# Supplementary Note: Sequence Changes in a Minibinder Against Cytochrome c Oxidase Assembly Factor 5

The target is cytochrome c oxidase assembly factor 5 from Spizellomycetales, possibly one domain of it; the protein helps to build the last enzyme of the mitochondrial respiratory chain. The site combines helical surface, with both greasy and charged residues, and a loop region rich in proline and glycine that leads to an acidic tail. The binder is a 94-residue minibinder. Structures and binding outcomes alike are computed from models of the complex, not measured. Each candidate alters the template, the best design so far.

Target sequence: MPTCDHFYKALLTCLLKSPCVVEQRNTPRECLNPKYDENSVSPECRLAQRAYVECKTSIMNPRKRFRGPYGGRPPKEEDEEEI

Starting binder sequence: LSKRIRAQARFFIRMVSSGELSPHHKRMLVNIFLRELRRYLRRTGDRDRKAKRVYRELRRKYDELDRALERGASERELARILREIIRIVRELLH

The two are predicted to dock like this:
Amino acid sequence: MPTCDHFYKALLTCLLKSPCVVEQRNTPRECLNPKYDENSVSPECRLAQRAYVECKTSIMNPRKRFRGPYGGRPPKEEDEEEI
Amino acid sequence: LSKRIRAQARFFIRMVSSGELSPHHKRMLVNIFLRELRRYLRRTGDRDRKAKRVYRELRRKYDELDRALERGASERELARILREIIRIVRELLH
């Protein structure tokens, strides 16, 4: 099973440099809350956060391949209709 | 193209270009980025034609990557697919 360490390190590094932590004096854990907008937590941190969460979810269910919450497909069929 | 998507694309390219992520982790990251791009297109009403084209191409490459991983494709084949994915996402930065 691949580890989630690289995603965790990327997320932590990004959060520690973010205005949410540096300027607003919040803990990295508090900055995971989606209420903090992109002026507080950058969009790349949010991507890293999602990658870490989905990686951890995949490890908790090891027989489920890396397919994400929708069985390995990108967005639901409803989201694919305009294509 | 929004500043949000460009920032995410730069991060995506850096992570996927890294030798530190497994091909399975890179596939997961492609899936996540596809969802972000889809969300962007729904918000803009598909007015961003470049983003729409990139989304379609990237989704095709995701399926190719997924199938290659399931059949145990060589590192060389996986690297080719991932390189094409990086090229597609990089179009968002032009």

In the starting model, binder helix 1 lies along target residues F7, A10, P43 and L47. Helix 2 crosses R50, E54 and C55 and reaches the tail at D79 and E82, while helix 3 touches P74.

## 1. Candidate M15V, D46H, D66Q

The substitutions are M to V at position 15, D to H at position 46 and D to Q at position 66. Together they are predicted to diminish binding, so the template stays. Binder M15, in helix 1, touches target F7 and A10; V15 has no steady contact. H46, in a loop, gains hydrogen bonds to the backbone of target E82 and I83, and Q66, in helix 3, gains one to that of G72. The shorter valine probably gives up useful greasy contact, but the three effects cannot be separated.

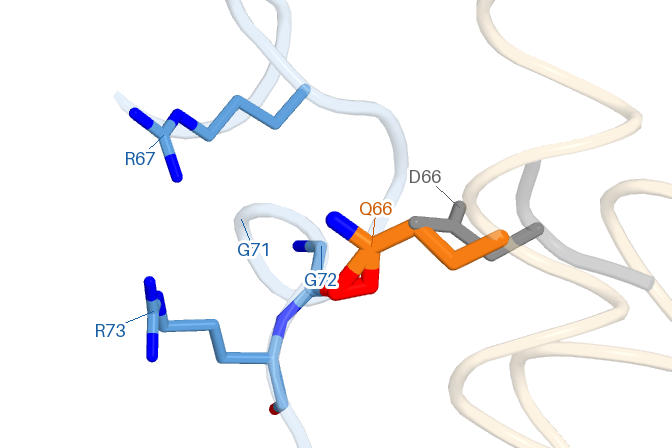
D66Q on the binder, with target residues R67, G71, G72 and R73; here and in the other close-ups the old side chain is gray, the new one orange and the target blue. Throughout, dashed lines are the polar contacts of just the one model drawn; the description keeps to bonds found in a majority of the models.

## 2. Candidate F12Y

F to Y at position 12, in helix 1, is predicted to diminish binding, and the template is kept. Neither side chain steadily contacts the target, yet the pose shifts. Binder Q8 loses target P43 and F11 loses A10, while R14 gains a salt bridge with E44 and L29 reaches F7. The added hydroxyl makes this side chain more polar, but the contacts do not show why that should matter.

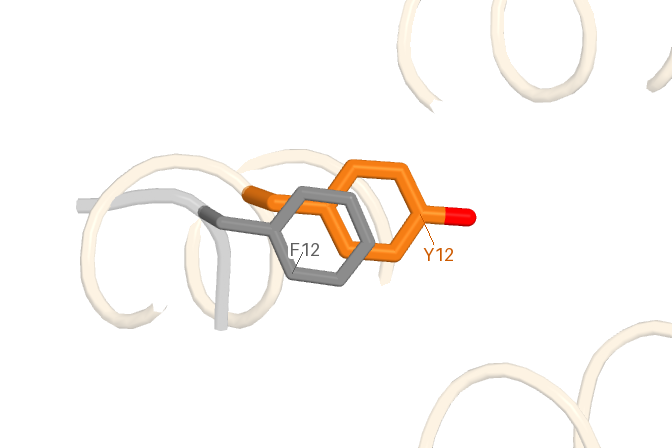
F12Y on the binder, with no target residue close enough to be drawn.

## 3. Candidate I32V

For I to V at position 32, in the middle of helix 2, predicted affinity is essentially unchanged, and the substitution is not carried forward. I32 lies against target R50, A51 and E54; V32 keeps all three and adds L47. Elsewhere, binder M15 loses F7 and H25 loses C55, while F33 gains L47 and R4 gains E38. Valine is only slightly smaller and equally greasy, which probably explains the near-even result.

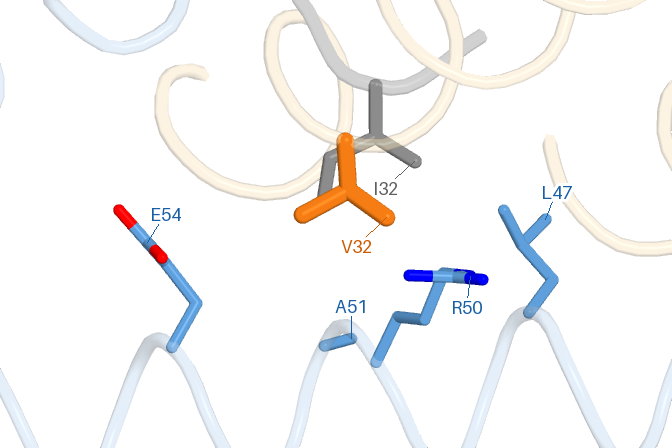
I32V on the binder, with target residues L47, R50, A51 and E54.

## 4. Candidate Q8A, E20D, M28F

Q to A at position 8, E to D at position 20 and M to F at position 28 are together expected to reduce affinity; the template stands. In helix 1, A8 keeps target L47 but loses P43. In the loop after it, D20 keeps its backbone hydrogen bond to H6 but loses the side-chain one. F28, in helix 2, keeps E54 and C55 and adds F7. The trimmed side chains at 8 and 20 may cost more than the phenylalanine brings, though nothing here isolates any of the three.

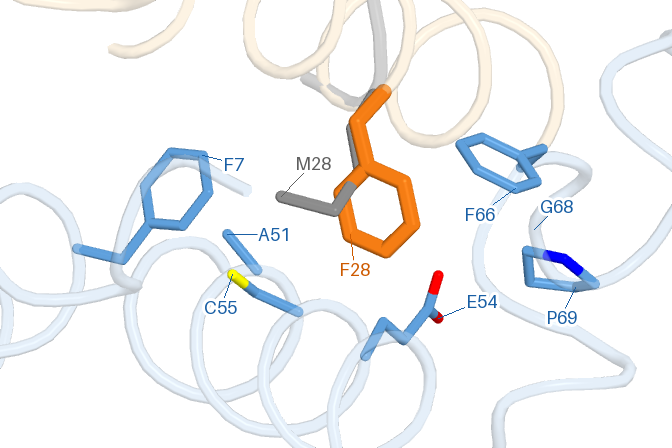
M28F on the binder, with target residues F7, A51, E54, C55, F66, G68 and P69.

## 5. Candidate R38F

With R to F at position 38, late in helix 2, predicted affinity rises clearly, and F38 enters the template. R38 makes a salt bridge with target E82 and a hydrogen bond to the backbone of D79. F38 gives up both, keeps touching D79, and spreads onto P75, E80 and I83. Binder Y55 also gains contact with E80. A likely reason is that an aromatic ring suits the greasy surface of P75 and I83 better than a charged chain does.

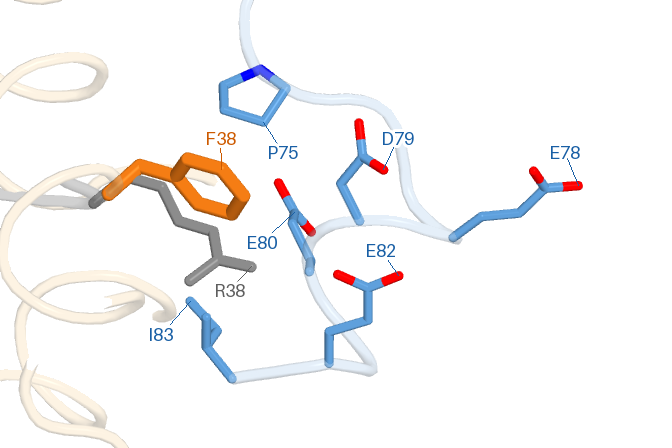
R38F on the binder, with target residues P75, E78, D79, E80, E82 and I83.

## 6. Candidate R56E

R to E at position 56, in helix 3, is predicted to diminish binding, leaving the template as it was. R56 only grazes target E80 and I83, and E56 has no steady contact at all. The pose shifts: binder F38 loses D79, while Y55 and R59 lose E80. Placing a negative charge near the target's acidic tail probably causes repulsion.

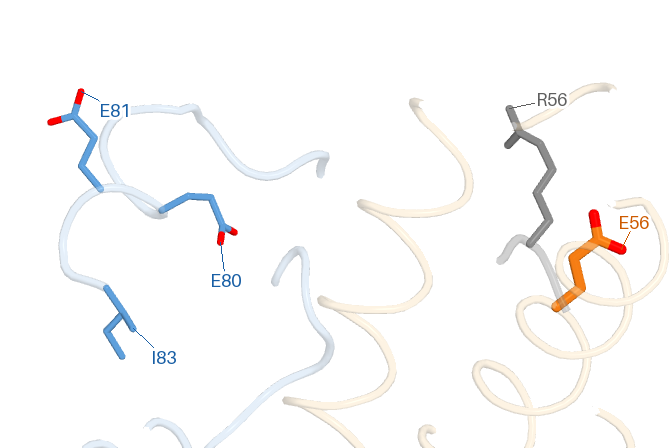
R56E on the binder, with target residues E80, E81 and I83.

## 7. Candidate L41P

L to P at position 41, in helix 2, is expected to reduce affinity, and L41 is retained. Both side chains touch target I83, so the direct contact survives. Around it, however, binder E36 loses its salt bridge with R50, and Y55 and R59 lose E80, although Y55 gains a hydrogen bond to the backbone of P75. Proline fits poorly within a helix, so the harm may come from strain in the binder itself.

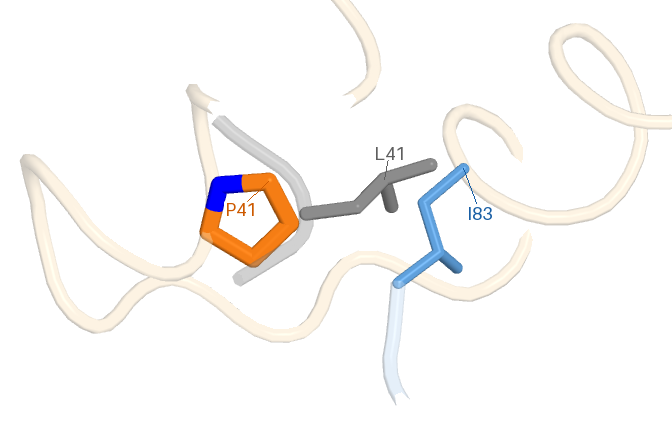
L41P on the binder, with target residue I83.

## 8. Candidate L29I, E36D, F38L

L to I at position 29, E to D at position 36 and F to L at position 38, all in helix 2, are together predicted to weaken binding greatly. None is kept. I29 loses target F7, D36 holds the salt bridge with R50, and L38 merely brushes E80 where F38 covers P75, D79, E80 and I83. Binder R59 also loses P74. Loss of the broad aromatic contact is a plausible contributor, but the candidate does not single it out.

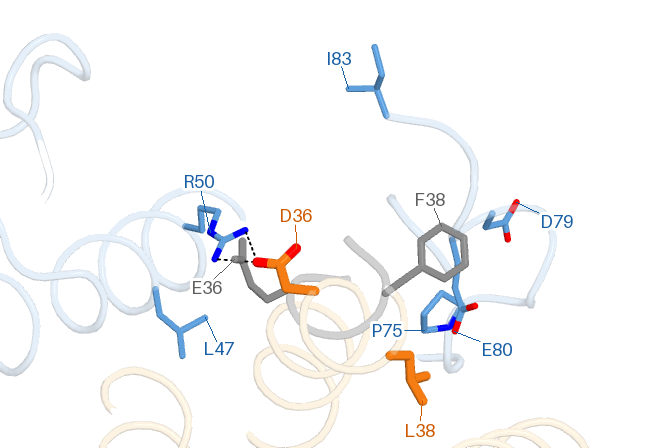
F38L and E36D on the binder, with target residues L47, R50, P75, D79, E80 and I83.

## 9. Candidate E36D

E to D at position 36 is tested alone, and predicted affinity falls; E36 remains in the template. Both residues form a salt bridge with target R50, and no other contact changes. The contacts therefore do not explain the result. Aspartate is one carbon shorter, which may make the same pairing less comfortable.

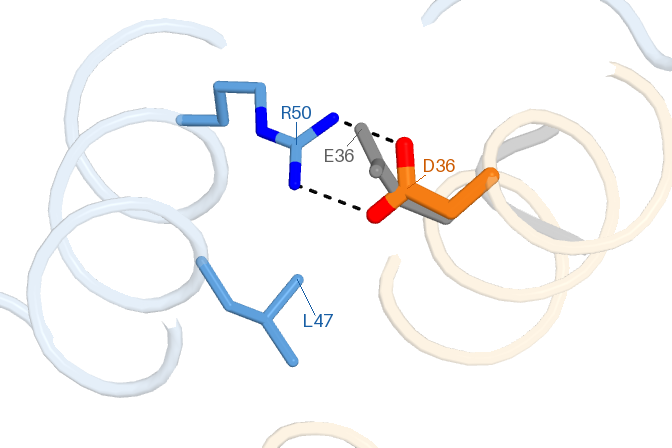
E36D on the binder, with target residues L47 and R50.

## 10. Candidate I32F, E36G, L41Y

I to F at position 32, E to G at position 36 and L to Y at position 41 are together predicted to diminish binding severely, and the template is unchanged. In that template, I32 covers target L47, R50, A51 and E54, E36 pairs with R50, and L41 touches I83. The model of the new complex is too uncertain for its contacts to be read. Glycine certainly removes the negative charge facing R50, but the share owed to each substitution is unknown.

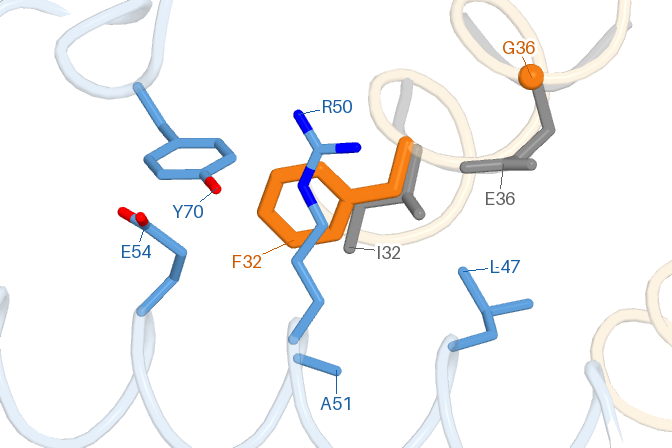
I32F and E36G on the binder, with target residues L47, R50, A51, E54 and Y70.

## 11. Candidate L41N

L to N at position 41 is predicted to diminish binding, so leucine stays. L41 rests against target I83; N41 has no steady contact. Binder F38 also loses D79, and Y55 and R59 lose E80, while N31 gains P74 and Y55 gains a hydrogen bond to the backbone of P75. A polar side chain is probably a poor partner for greasy I83.

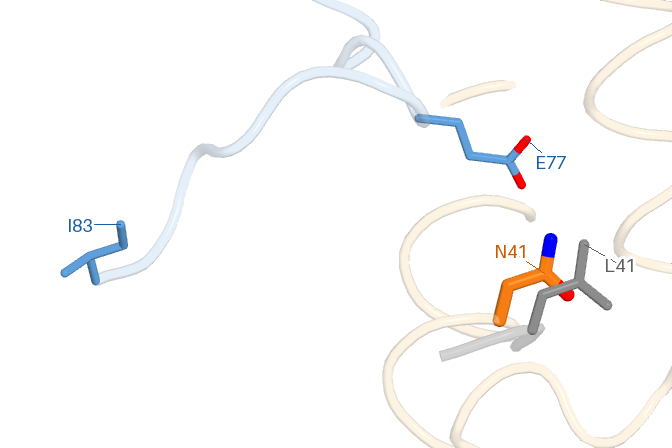
L41N on the binder, with target residues E77 and I83.

## 12. Candidate R59F

R to F at position 59, in helix 3, is expected to reduce affinity, and R59 is kept. R59 touches target P74 and E80, forms a salt bridge with E80 and hydrogen-bonds to the backbone of P75. F59 instead rests on P69, and the pose shifts. Binder F38 trades P75 and D79 for Y70, and Y55 loses E80. Phenylalanine cannot replace the positive charge that pairs with E80, a likely part of the loss.

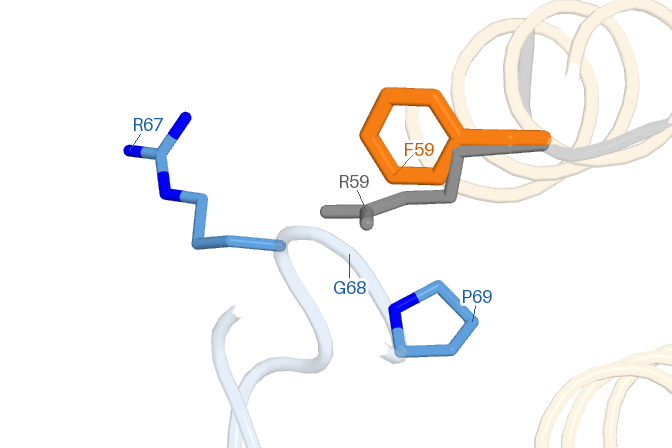
R59F, with the old binder laid onto the new pose and target residues R67, G68 and P69.

## 13. Candidate R27Q, R35N, R42E

R to Q at position 27, R to N at position 35 and R to E at position 42, all in helix 2, are together predicted to diminish binding. The template keeps its arginines. R27 has no steady contact before or after. R35 loses a salt bridge with target E54 and contact with P75; R42 loses a salt bridge with E82 and contact with I83. Removing positive charge opposite acidic residues is the probable problem, though its source among the three is unresolved.

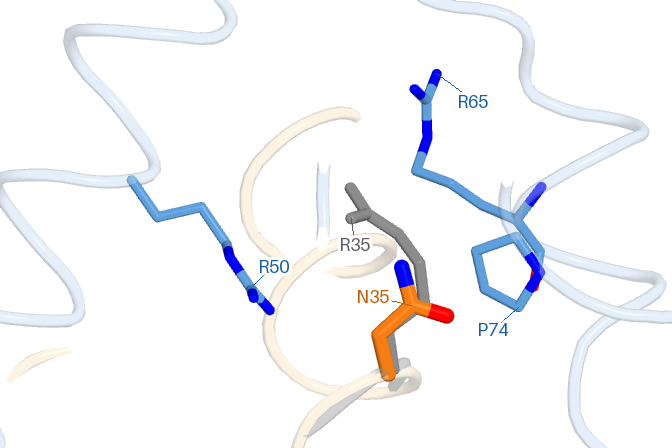
R35N, with the old binder laid onto the new pose and target residues R50, R65 and P74.

## 14. Candidate F11L

F to L at position 11, in helix 1, is predicted to boost binding, and L11 joins the template. F11 touches target A10, E44, L47 and A48; L11 keeps all but A10. The contacts alone do not account for a gain. Leucine is smaller yet still greasy, so it may sit more easily on this surface.

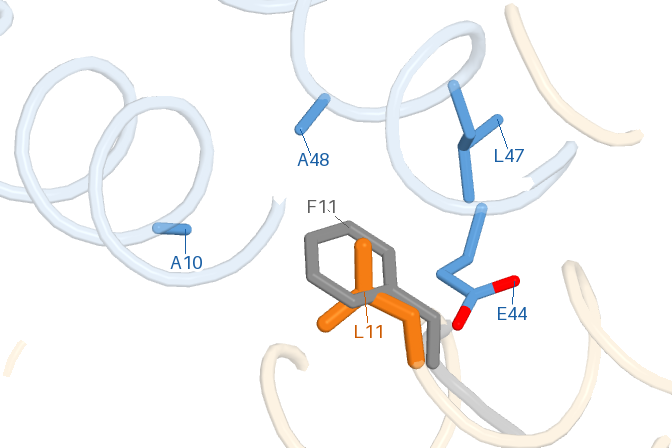
F11L on the binder, with target residues A10, E44, L47 and A48.

## 15. Candidate H25Q, I32V, K52I

H to Q at position 25, I to V at position 32 and K to I at position 52 together are expected to enhance affinity, and all three are carried forward. In helix 2, Q25 keeps the hydrogen bond to the backbone of target T3 and contact with F7, loses C55, and gains both contact and a hydrogen bond with Y70. V32 gives up L47, which binder F33 picks up. In helix 3, I52 loses K52's contact with I83 and hydrogen bond to its backbone. Binder R27 and M28 also reach Y70. The polar pairing of Q25 with Y70 may help, but no substitution is isolated.

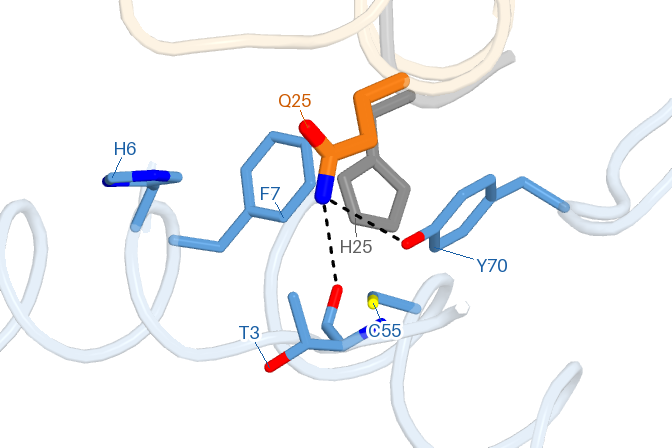
H25Q on the binder, with target residues T3, H6, F7, C55 and Y70.

## 16. Candidate L21F, R39A, R59I

L to F at position 21, R to A at position 39 and R to I at position 59 are together predicted to weaken binding greatly, and the template stays. In the loop, F21 keeps target H6 and F7. In helix 2, A39 removes a positive charge lying close to R50. In helix 3, I59 loses every contact R59 makes with P74, P75 and E80. Binder H24 and Q25 also lose Y70. The lost charge pairing with E80 is a likely contributor, not a proven one.

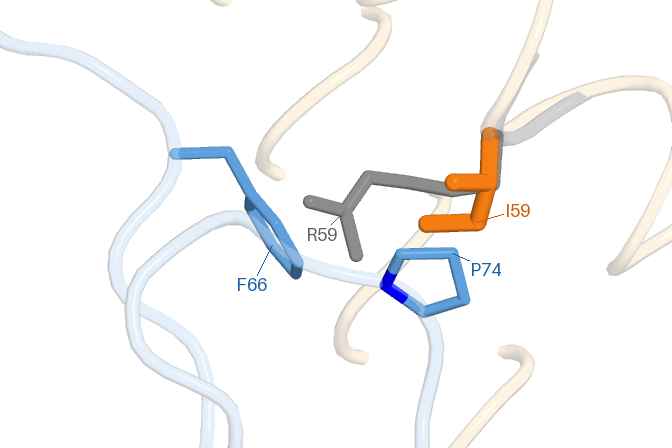
R59I, with the old binder laid onto the new pose and target residues F66 and P74.

## The final design and what this target wants

The best design is the template from candidate 15, carrying F11L, H25Q, I32V, R38F and K52I. Its predicted affinity is far above that of the starting design.

Final binder sequence: LSKRIRAQARLFIRMVSSGELSPHQKRMLVNVFLRELFRYLRRTGDRDRKAIRVYRELRRKYDELDRALERGASERELARILREIIRIVRELLH

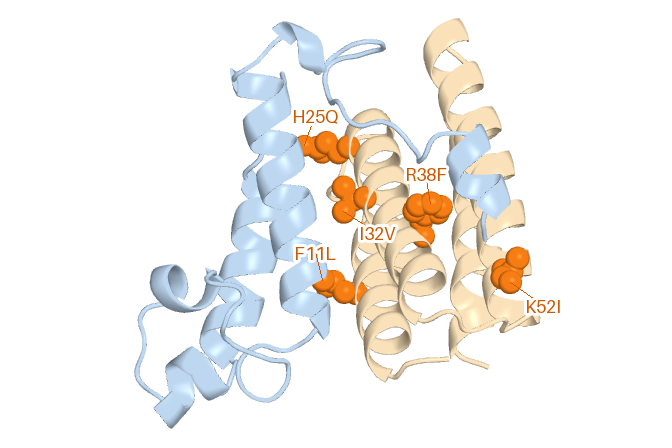
The whole final complex, with the target pale blue, the binder pale orange and the side chains that differ from the start as orange spheres.

The predictions favor greasy side chains where the target is greasy. On helix 1, leucine at 11 is preferred to phenylalanine, and M15 covers F7 and A10. On helix 2, position 32 accepts isoleucine or valine about equally when tested alone. Phenylalanine at 38 is preferred to arginine over P75 and I83, and leucine at 41 to proline or asparagine.

Charge matters at fewer, more specific points. E36 faces R50, and even aspartate is predicted to be worse there. R59 pairs with E80, and replacing it with phenylalanine alone lowers predicted affinity. Near the acidic tail, a negative charge at 56 is best avoided; R35 and R42 also seem worth keeping, though they were changed only together. Glutamine at 25 offers polar contact with T3 and Y70, but its benefit is not separated from that of its companions.